User: The target is diaminohydroxyphosphoribosylaminopyrimidine deaminase from Cytophagales: MSDELYMRRVLELAERGKDKVAPNPLVGCILVKDDQIIGEGWHQEYGKAHAERNAIDSVKNPELIPGSTAFVNLEPCSHYGKTPPCSDLLVHHRVKRVVISNIDPNPLVDGGGIKKLREAGIEVIVGILKQEGEALNHAFFQHMKQKIGPESIIS

The starting design is a 90-residue minibinder: QEYDDFYELNQAIFDSLSEEQQEFIEQFEYVGEEIYFALLEQEGDEITLDYQGEEVTKTIDELLELHREMEAKVEEIWKEAREQFLEENQ

The predicted pose of the binder on its target:
């Protein structure tokens, strides 16, 4: 199954957060091992767990997570606060490959999630269904892009 | 004392921080939230927020710089705490 087909599933999951997550963007995530979806999740409600955490928590056999591919429509967050960021979560679980639709236009992230993943040796693919991902979160991208130049992030 | 769950481990590390360190991290999150909401609201270029007990007014660019400076300290706090915590719990 192609990366595009898996990303379409991610966008479908992300949409489930509609009307529950504002002002946060809609985010979905799946984990794939050996051409099988082993876990899936979405950001379900403002202030609740991120899509990546929900996807990892959904995996019935956690031993399958190392070496898997994570598909997520928006770049994983990179900042420590009171809890660790999702980029560190994916590194901790030894995900092999991360496929992303959109880089996060939020200047507080600004490619930092991708950087952390790559520094840990994870393969990162960016831009799968880019236009569809942007359309899902149109208002979020419109607002954030007004504050960032078009070449602030280089993948 | 084994911390196999990622979130349980990191919660224990956070709980091991001093009250001052925890408060700094909470202030960092608050500053980030104020920037985030200002970016989404598209209201002027200035934000008024409570910082260290004082009401301050700063541009978004000034707050982004402050946030980066605070982030560097937060990352240092976490790095040192994680190293110490793992050393004590091996």
């Amino acid at each position: 199954m192609s990366d595009e087909l898996y990303m379409r599933r991610v966008l479908e999951l992300a949409e489930r957060g509609k009307d529950k997550v504002a002002p946060n963007p809609l985010v979905g995530c799946i984990l794939v091992k050996d051409d099988q979806i082993i876990g899936e999740g979405w950001h379900q409600e403002y202030g609740k767990a991120h899509a990546e955490r929900n996807a990892i928590d959904s995996v019935k056999n956690p031993e399958l997570i190392p070496g898997s591919t994570a598909f997520v429509n928006l770049e994983p967050c990179s900042h420590y606060g009171k809890t660790p960021p999702c980029s560190d979560l994916l590194v901790h679980h030894r995900v092999k490959r991360v496929v992303i639709s959109n880089i996060d236009p939020n200047p507080l992230v600004d490619g930092g999630g991708i950087k952390k993943l790559r520094e840990a040796g994870i393969e990162v693919i960016v831009g799968i269904l880019k236009q569809e991902g942007e359309a899902l979160n149109h208002a979020f991208f419109q607002h954030m892009k007004q504050k960032i130049g078009p070449e602030s992030i280089i993948s | 004392q084994e911390y196999d769950d990622f979130y349980e481990l990191n919660q224990a590390i956070f709980d091991s921080l001093s009250e001052e360190q925890q408060e700094f991290i909470e202030q960092f999150e608050y500053v980030g939230e104020e920037i985030y909401f200002a970016l989404l609201e598209q209201e002027g270029d200035e934000i008024t927020l409570d910082y260290q007990g004082e009401e301050v007014t700063k541009t978004i660019d000034e707050l982004l710089e402050l946030h980066r400076e605070m982030e560097a300290k937060v990352e240092e706090i976490w790095k040192e705490a994680r190293e110490q915590f793992l050393e004590e719990n091996q």

Where do they meet?

Reply: The binder's three helices cover the target's loop from His79 to Pro84, nearby Leu89 and His92, and a largely nonpolar patch comprising Pro23, Pro107, Leu108, Phe140 and Met144. All structures and binding changes here come from computation, not experiment.

User: Binder Glu29 lies against target Gly81 and Lys82, hydrogen-bonding to the latter's backbone, while Ile60 grazes target Lys147. What do E29T and I60Y do?

Reply: Predicted binding is weaker. Tyr60 reaches target Ile148, but Thr29 loses the hydrogen bond, probably because it is too short.

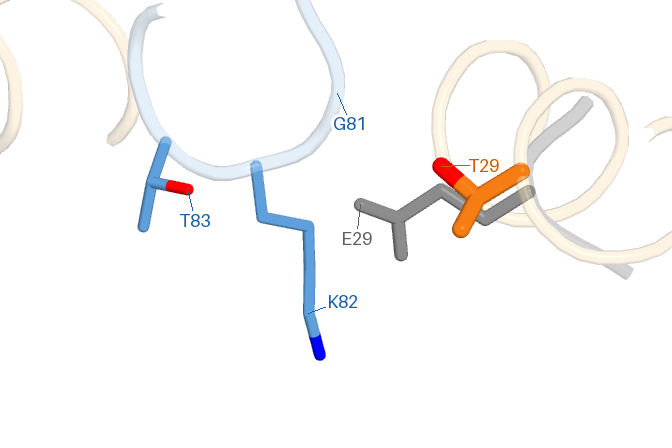
E29T beside target Gly81, Lys82 and Thr83, with the old side chain gray, the new one orange and target residues blue. Only one of the repeated predictions is pictured each time, with dashes for its possible hydrogen bonds; the description keeps to bonds found in a majority of the models.

User: Binder Ile35 touches target Leu108, Phe37 touches Pro23, His67 meets His79 and Leu108, and Arg82 hydrogen-bonds to Tyr80. What about I35Q, F37D, H67N and R82Q?

Reply: The set is predicted to impair binding. Gln35 and Asn67 still reach target Leu108, but Asp37 leaves Pro23, Asn67 leaves His79, and Gln82 only brushes Tyr80. Any of these losses could contribute.

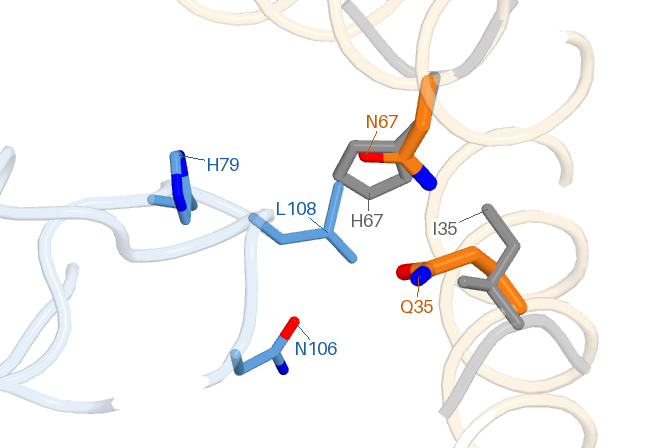
H67N and I35Q near target His79, Asn106 and Leu108.

User: Binder Leu39 rests on target Pro107, Met144 and Lys147. Leu40 covers Pro23, Phe140 and Met144, its backbone bonding to His143. What follows from L39N and L40N?

Reply: They are predicted to be severely damaging. The binder shifts, Asn39 has no stable contact, and Asn40 merely skims target Gln146, Lys147 and Ile148. Polar amides seem poorly suited to the leucines' greasy patch.

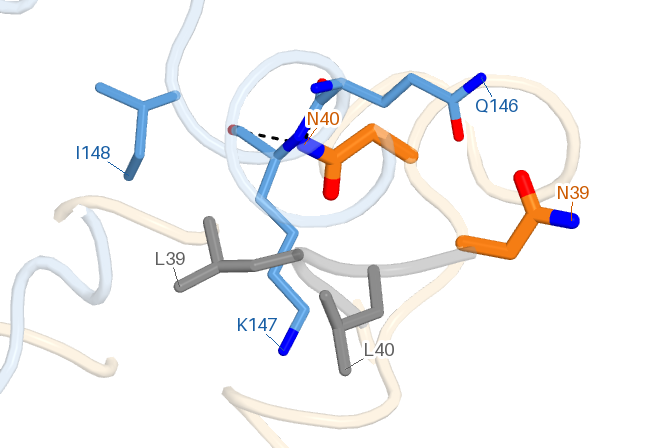
L40N and L39N near target Gln146, Lys147 and Ile148, with the old binder overlaid on the new pose.

User: How about I25N and F37W? Binder Ile25 sits against target Gly81 and Lys82, and Phe37 against Pro23.

Reply: These are predicted to weaken binding. Trp37 keeps target Pro23 and adds Tyr46, but Asn25 nearly leaves the loop, and binder Tyr36 loses its hydrogen bond to Pro23. Lost nonpolar contact at position 25 may outweigh the larger ring's gain.

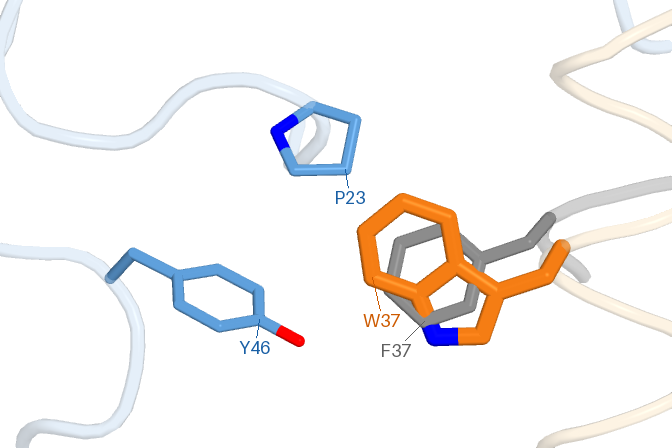
F37W beside target Pro23 and Tyr46.

User: Consider F6Q, F37R, I60M and E71V. Binder Phe6 touches target Pro84, Asp88, Leu89 and His92. Phe37 meets Pro23, Ile60 grazes Lys147, and Glu71 hydrogen-bonds to His79.

Reply: Predicted binding is much weaker. Gln6 keeps only target His92, Arg37 and Met60 find no steady partner, and Val71 touches His79 without bonding. Removing both aromatic rings plausibly costs much of the packing.

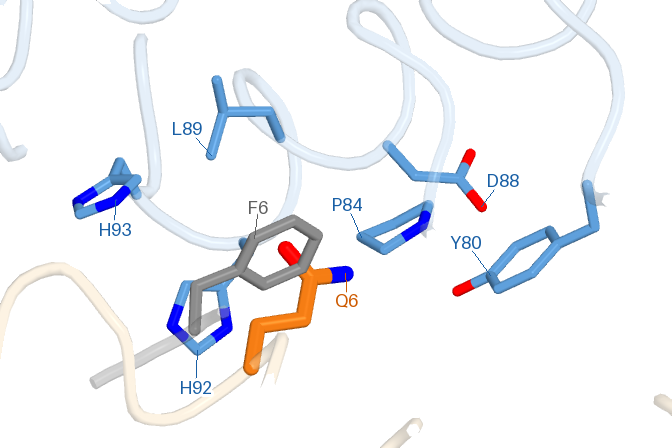
F6Q among target Tyr80, Pro84, Asp88, Leu89, His92 and His93.

User: And I25V with V74I, where binder Ile25 meets target Gly81 and Lys82, and Val74 meets Tyr80?

Reply: The pair is predicted to be tolerated, with little change. Both branched, nonpolar replacements keep the same partners, suggesting some latitude in size. The starting design remains the best so far.

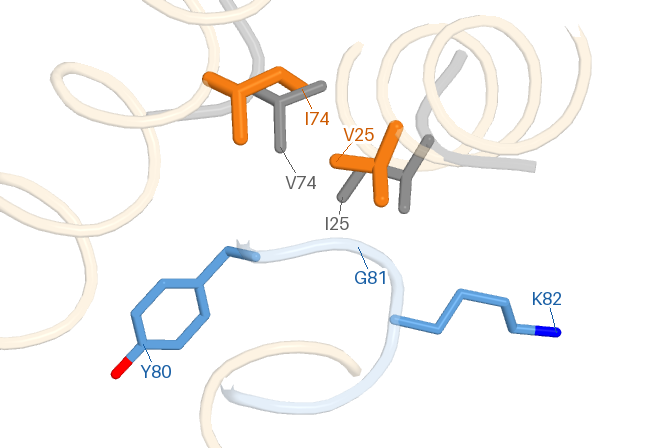
I25V and V74I along target Tyr80, Gly81 and Lys82.

User: Binder Leu39 and Leu40 cover the patch around target Met144, Gln42 touches His143 and Gln146, and Asp45 has no stable partner. What happens with L39I, L40F, Q42W and D45Y?

Reply: They are predicted to impair binding. Ile39 trades target Lys147 for His143, Phe40 leaves Met144, Trp42 moves to Lys147, and Tyr45 stays free. Farther off, binder His67 and Glu71 loosen their hold on target His79. Added bulk may unsettle the fit, though no single cause stands out.

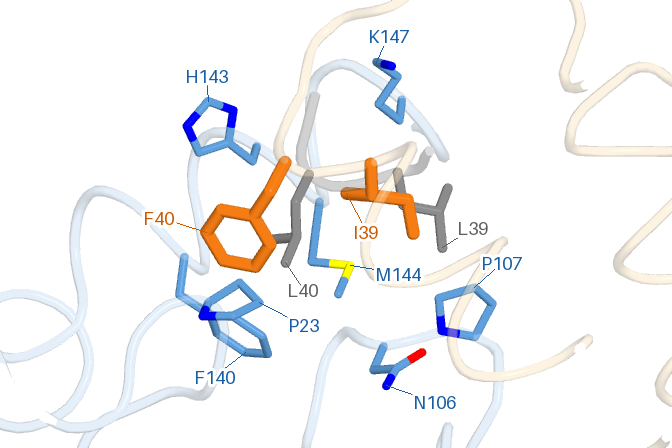
L40F and L39I among target Pro23, Pro107, Phe140, His143, Met144 and Lys147.

User: Binder Phe6 sits by target Leu89 and its neighbors. Trp78 lies on Tyr80 and hydrogen-bonds to the Gly81 backbone. How do F6W and W78F fare?

Reply: Predicted binding is weaker. Trp6 keeps its partners except target Asp88. Phe78 still meets Tyr80 but lacks the indole NH that bonds to Gly81, a likely cost.

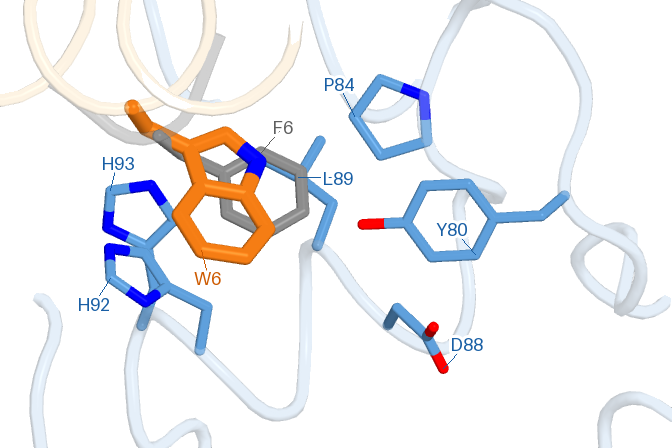
F6W among target Tyr80, Pro84, Asp88, Leu89, His92 and His93.

User: What of Y7F, N10L, I35V and Y36F? Binder Tyr7 touches target Arg53, Pro84 and Leu89, Asn10 touches Pro84, and Ile35 touches Leu108. Tyr36 lies against Phe140 and Met144, hydrogen-bonding to Asn24 and the Pro23 backbone.

Reply: This combination is predicted to weaken binding sharply. Phe7, Leu10 and Val35 keep their partners. Phe36 stays in the patch but loses those hydrogen bonds, making its missing hydroxyl the main suspect.

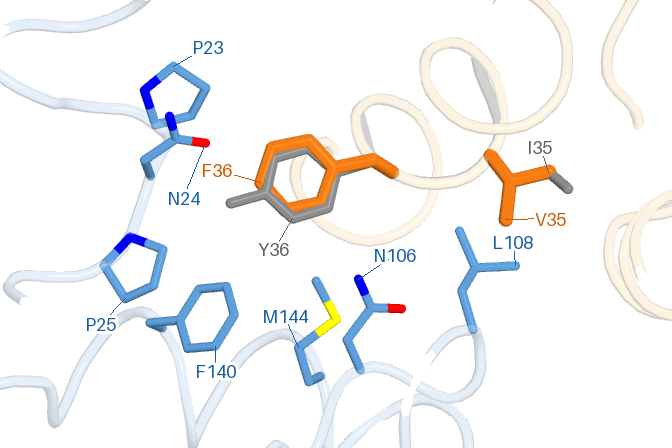
Y36F and I35V near target Pro23, Asn24, Asn106, Leu108, Phe140 and Met144.

User: Binder Leu40 covers target Pro23, Phe140 and Met144, and Leu64 touches Pro107 and Leu108. What do L40Y and L64I do?

Reply: Predicted binding is essentially unchanged, so neither is kept. Tyr40 trades target Met144 for side-chain contact with His143, and Ile64 keeps the same partners. Position 40 can apparently accommodate a ring.

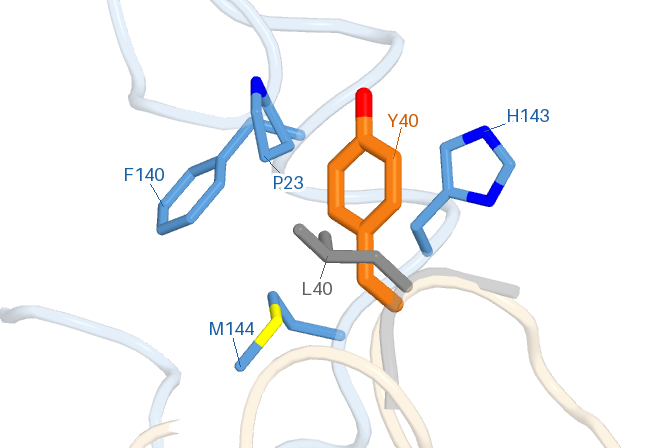
L40Y beside target Pro23, Phe140, His143 and Met144.

User: Binder Phe6 contacts target Pro84, Asp88, Leu89 and His92, while Leu17 has no steady partner. What about F6Y and L17M?

Reply: Together they are predicted to improve binding, giving the best design so far, and both carry forward. Tyr6 keeps only target Leu89 and His92, and Met17 stays free, but binder Trp78 gains target Thr83 and Pro84. That closer seating may explain the benefit.

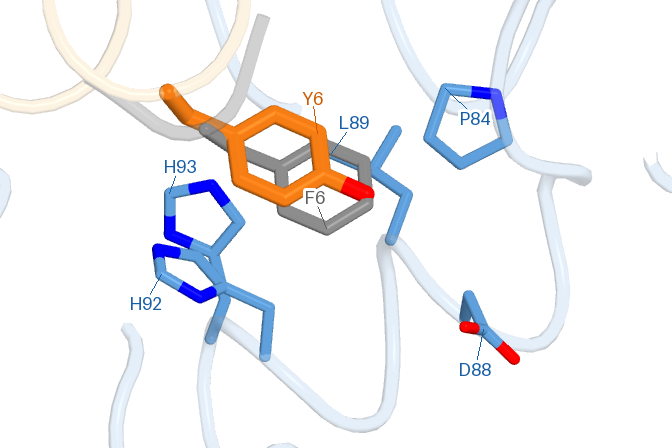
F6Y near target Pro84, Asp88, Leu89, His92 and His93.

User: On that design, binder Asn10 touches target Pro84, and Glu26 touches Lys82. How do N10M and E26A compare?

Reply: They are predicted to be tolerated, without gain, and are not retained. Met10 keeps target Pro84, Ala26 hardly reaches Lys82, and binder Arg82 forms a salt bridge with target Asp88. Glu26 seems dispensable, unless that bridge compensates.

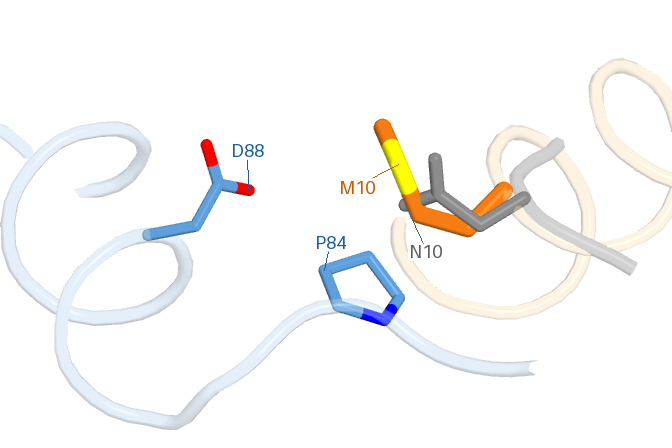
N10M beside target Pro84 and Asp88.

User: Binder Tyr36 bonds to the backbone of target Pro23 and lies against Phe140 and Met144. Trp78 spans Tyr80, Thr83 and Pro84, bonding to Gly81. What happens with Y36K and W78F?

Reply: The pair is predicted to be highly damaging. Lys36 hydrogen-bonds to target Asn24 but gives up the ring's packing, and Phe78 retains only Tyr80. Both sites probably need a large ring together with a hydrogen-bond donor.

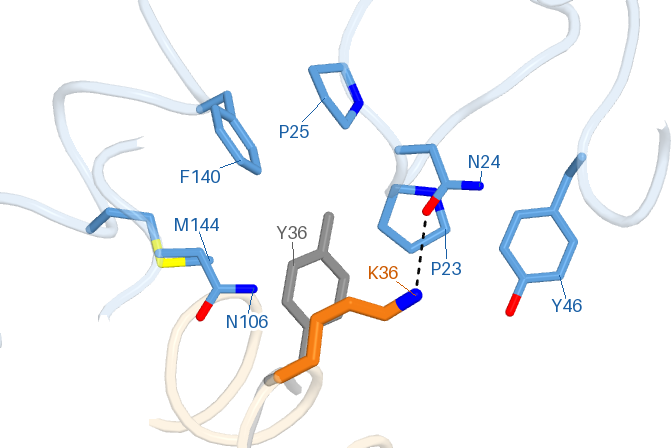
Y36K among target Pro23, Asn24, Tyr46, Phe140 and Met144.

User: Consider F14Y, Q27N, G32E and E71A. Binder Phe14 touches target Lys82, Gln27 has no stable partner, Gly32 grazes Leu108, and Glu71 hydrogen-bonds to His79.

Reply: The set is predicted to strengthen binding and becomes the best design so far. Tyr14 keeps target Lys82, Asn27 stays free, Glu32 brushes His79 and Leu108, and Ala71 touches His79 without bonding. Binder Glu33 gains a hydrogen bond to target Tyr46, and Tyr36 reaches Asn106 and Leu108. These indirect gains may matter, but no mutation can be credited alone.

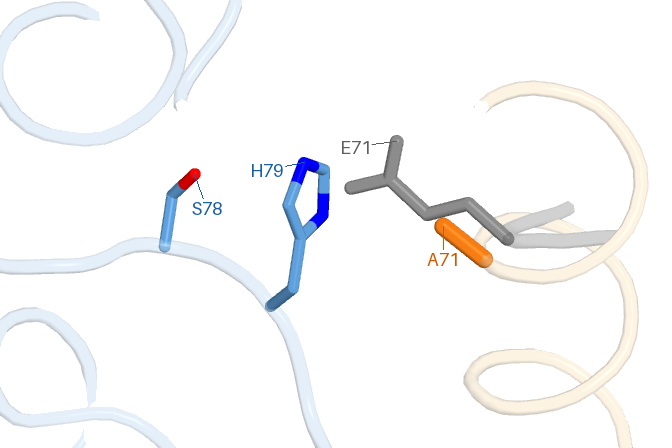
E71A beside target Ser78 and His79.

User: From there, what about Q42E, H67F, W78F and R82E? Binder Gln42 skims target His143, Gln146 and Lys147, and His67 meets His79 and Leu108. Trp78 and Arg82 hydrogen-bond to target Gly81 and Tyr80, respectively.

Reply: Predicted binding is weaker. Phe67 keeps its partners and Glu42 grazes target Lys147, but Phe78 and Glu82 lose those hydrogen bonds, probably loosening the grip on the loop.

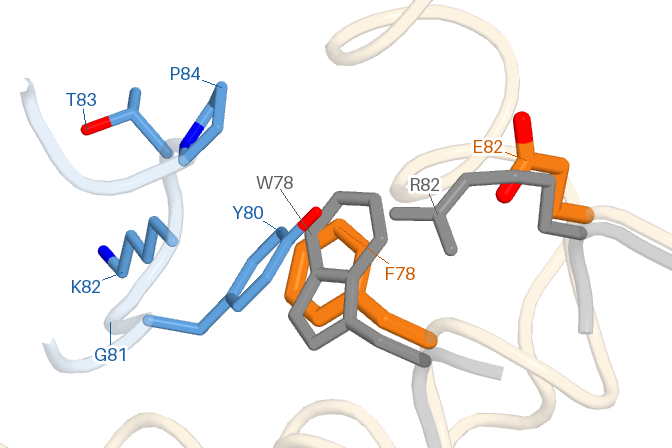
W78F and R82E along target Tyr80 to Pro84.

User: Binder Glu29 bonds to the backbone of target Lys82, and Glu33 to Tyr46. Gln42 skims the area around Gln146, and Arg68 grazes Asp110. What do E29D, E33D, Q42M and R68G do?

Reply: They are predicted to impair binding. Met42 settles against target Gln146 and Lys147, but Gly68 makes no contact and both aspartates lose their hydrogen bonds. Reach seems to matter, since the charge at 29 and 33 is unchanged.

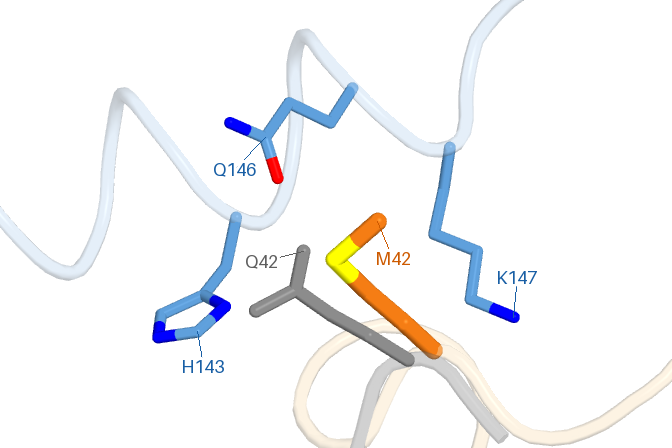
Q42M beside target His143, Gln146 and Lys147.

User: Binder Tyr7 now touches target Arg53 and Leu89 and hydrogen-bonds to Asp57, while Ala71 touches His79. How do Y7L and A71L fare?

Reply: These are predicted to weaken binding. Leu71 still meets target His79, but Leu7 keeps only Arg53. Losing tyrosine's ring and hydroxyl is a plausible cause.

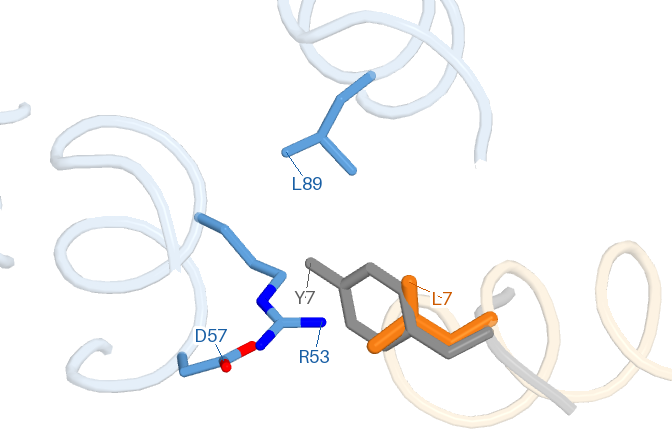
Y7L near target Arg53, Asp57 and Leu89.

User: Which design is best overall, and what does this target want?

Reply: The best carries F6Y, F14Y, L17M, Q27N, G32E and E71A, and has a confidently predicted interface: QEYDDYYELNQAIYDSMSEEQQEFIENFEYVEEEIYFALLEQEGDEITLDYQGEEVTKTIDELLELHREMAAKVEEIWKEAREQFLEENQ

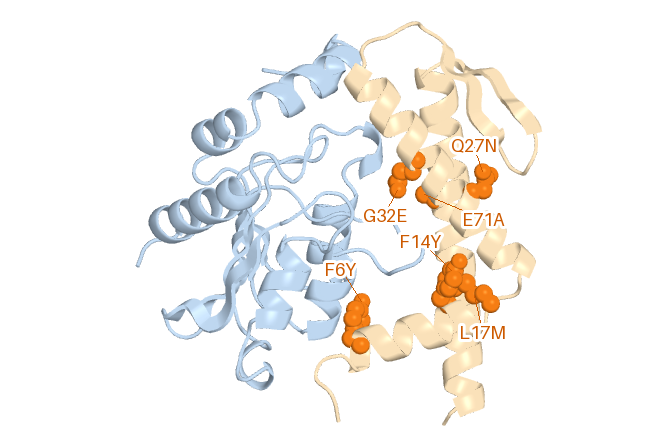
The final complex, with the target pale blue, the binder pale orange and side chains that differ from the start as orange spheres.

Although mutations always come in groups, the predictions favor binder Tyr36, bonding to target Pro23 and Asn24, with leucine at 39 and leucine or tyrosine at 40 covering the nonpolar patch. Along the target's Tyr80 loop, they favor binder Trp78, Arg82, a full-length Glu29 and branched nonpolar residues at 25 and 74. Tyrosines at binder positions 6 and 7 suit the area around target Leu89, and Glu33 reaches target Tyr46.

They argue against asparagine at binder positions 25, 39 and 40, charged residues replacing the rings at 36 and 37, shorter side chains at 29 and 33, and phenylalanine at 36 or 78, where it removes a hydrogen-bond donor.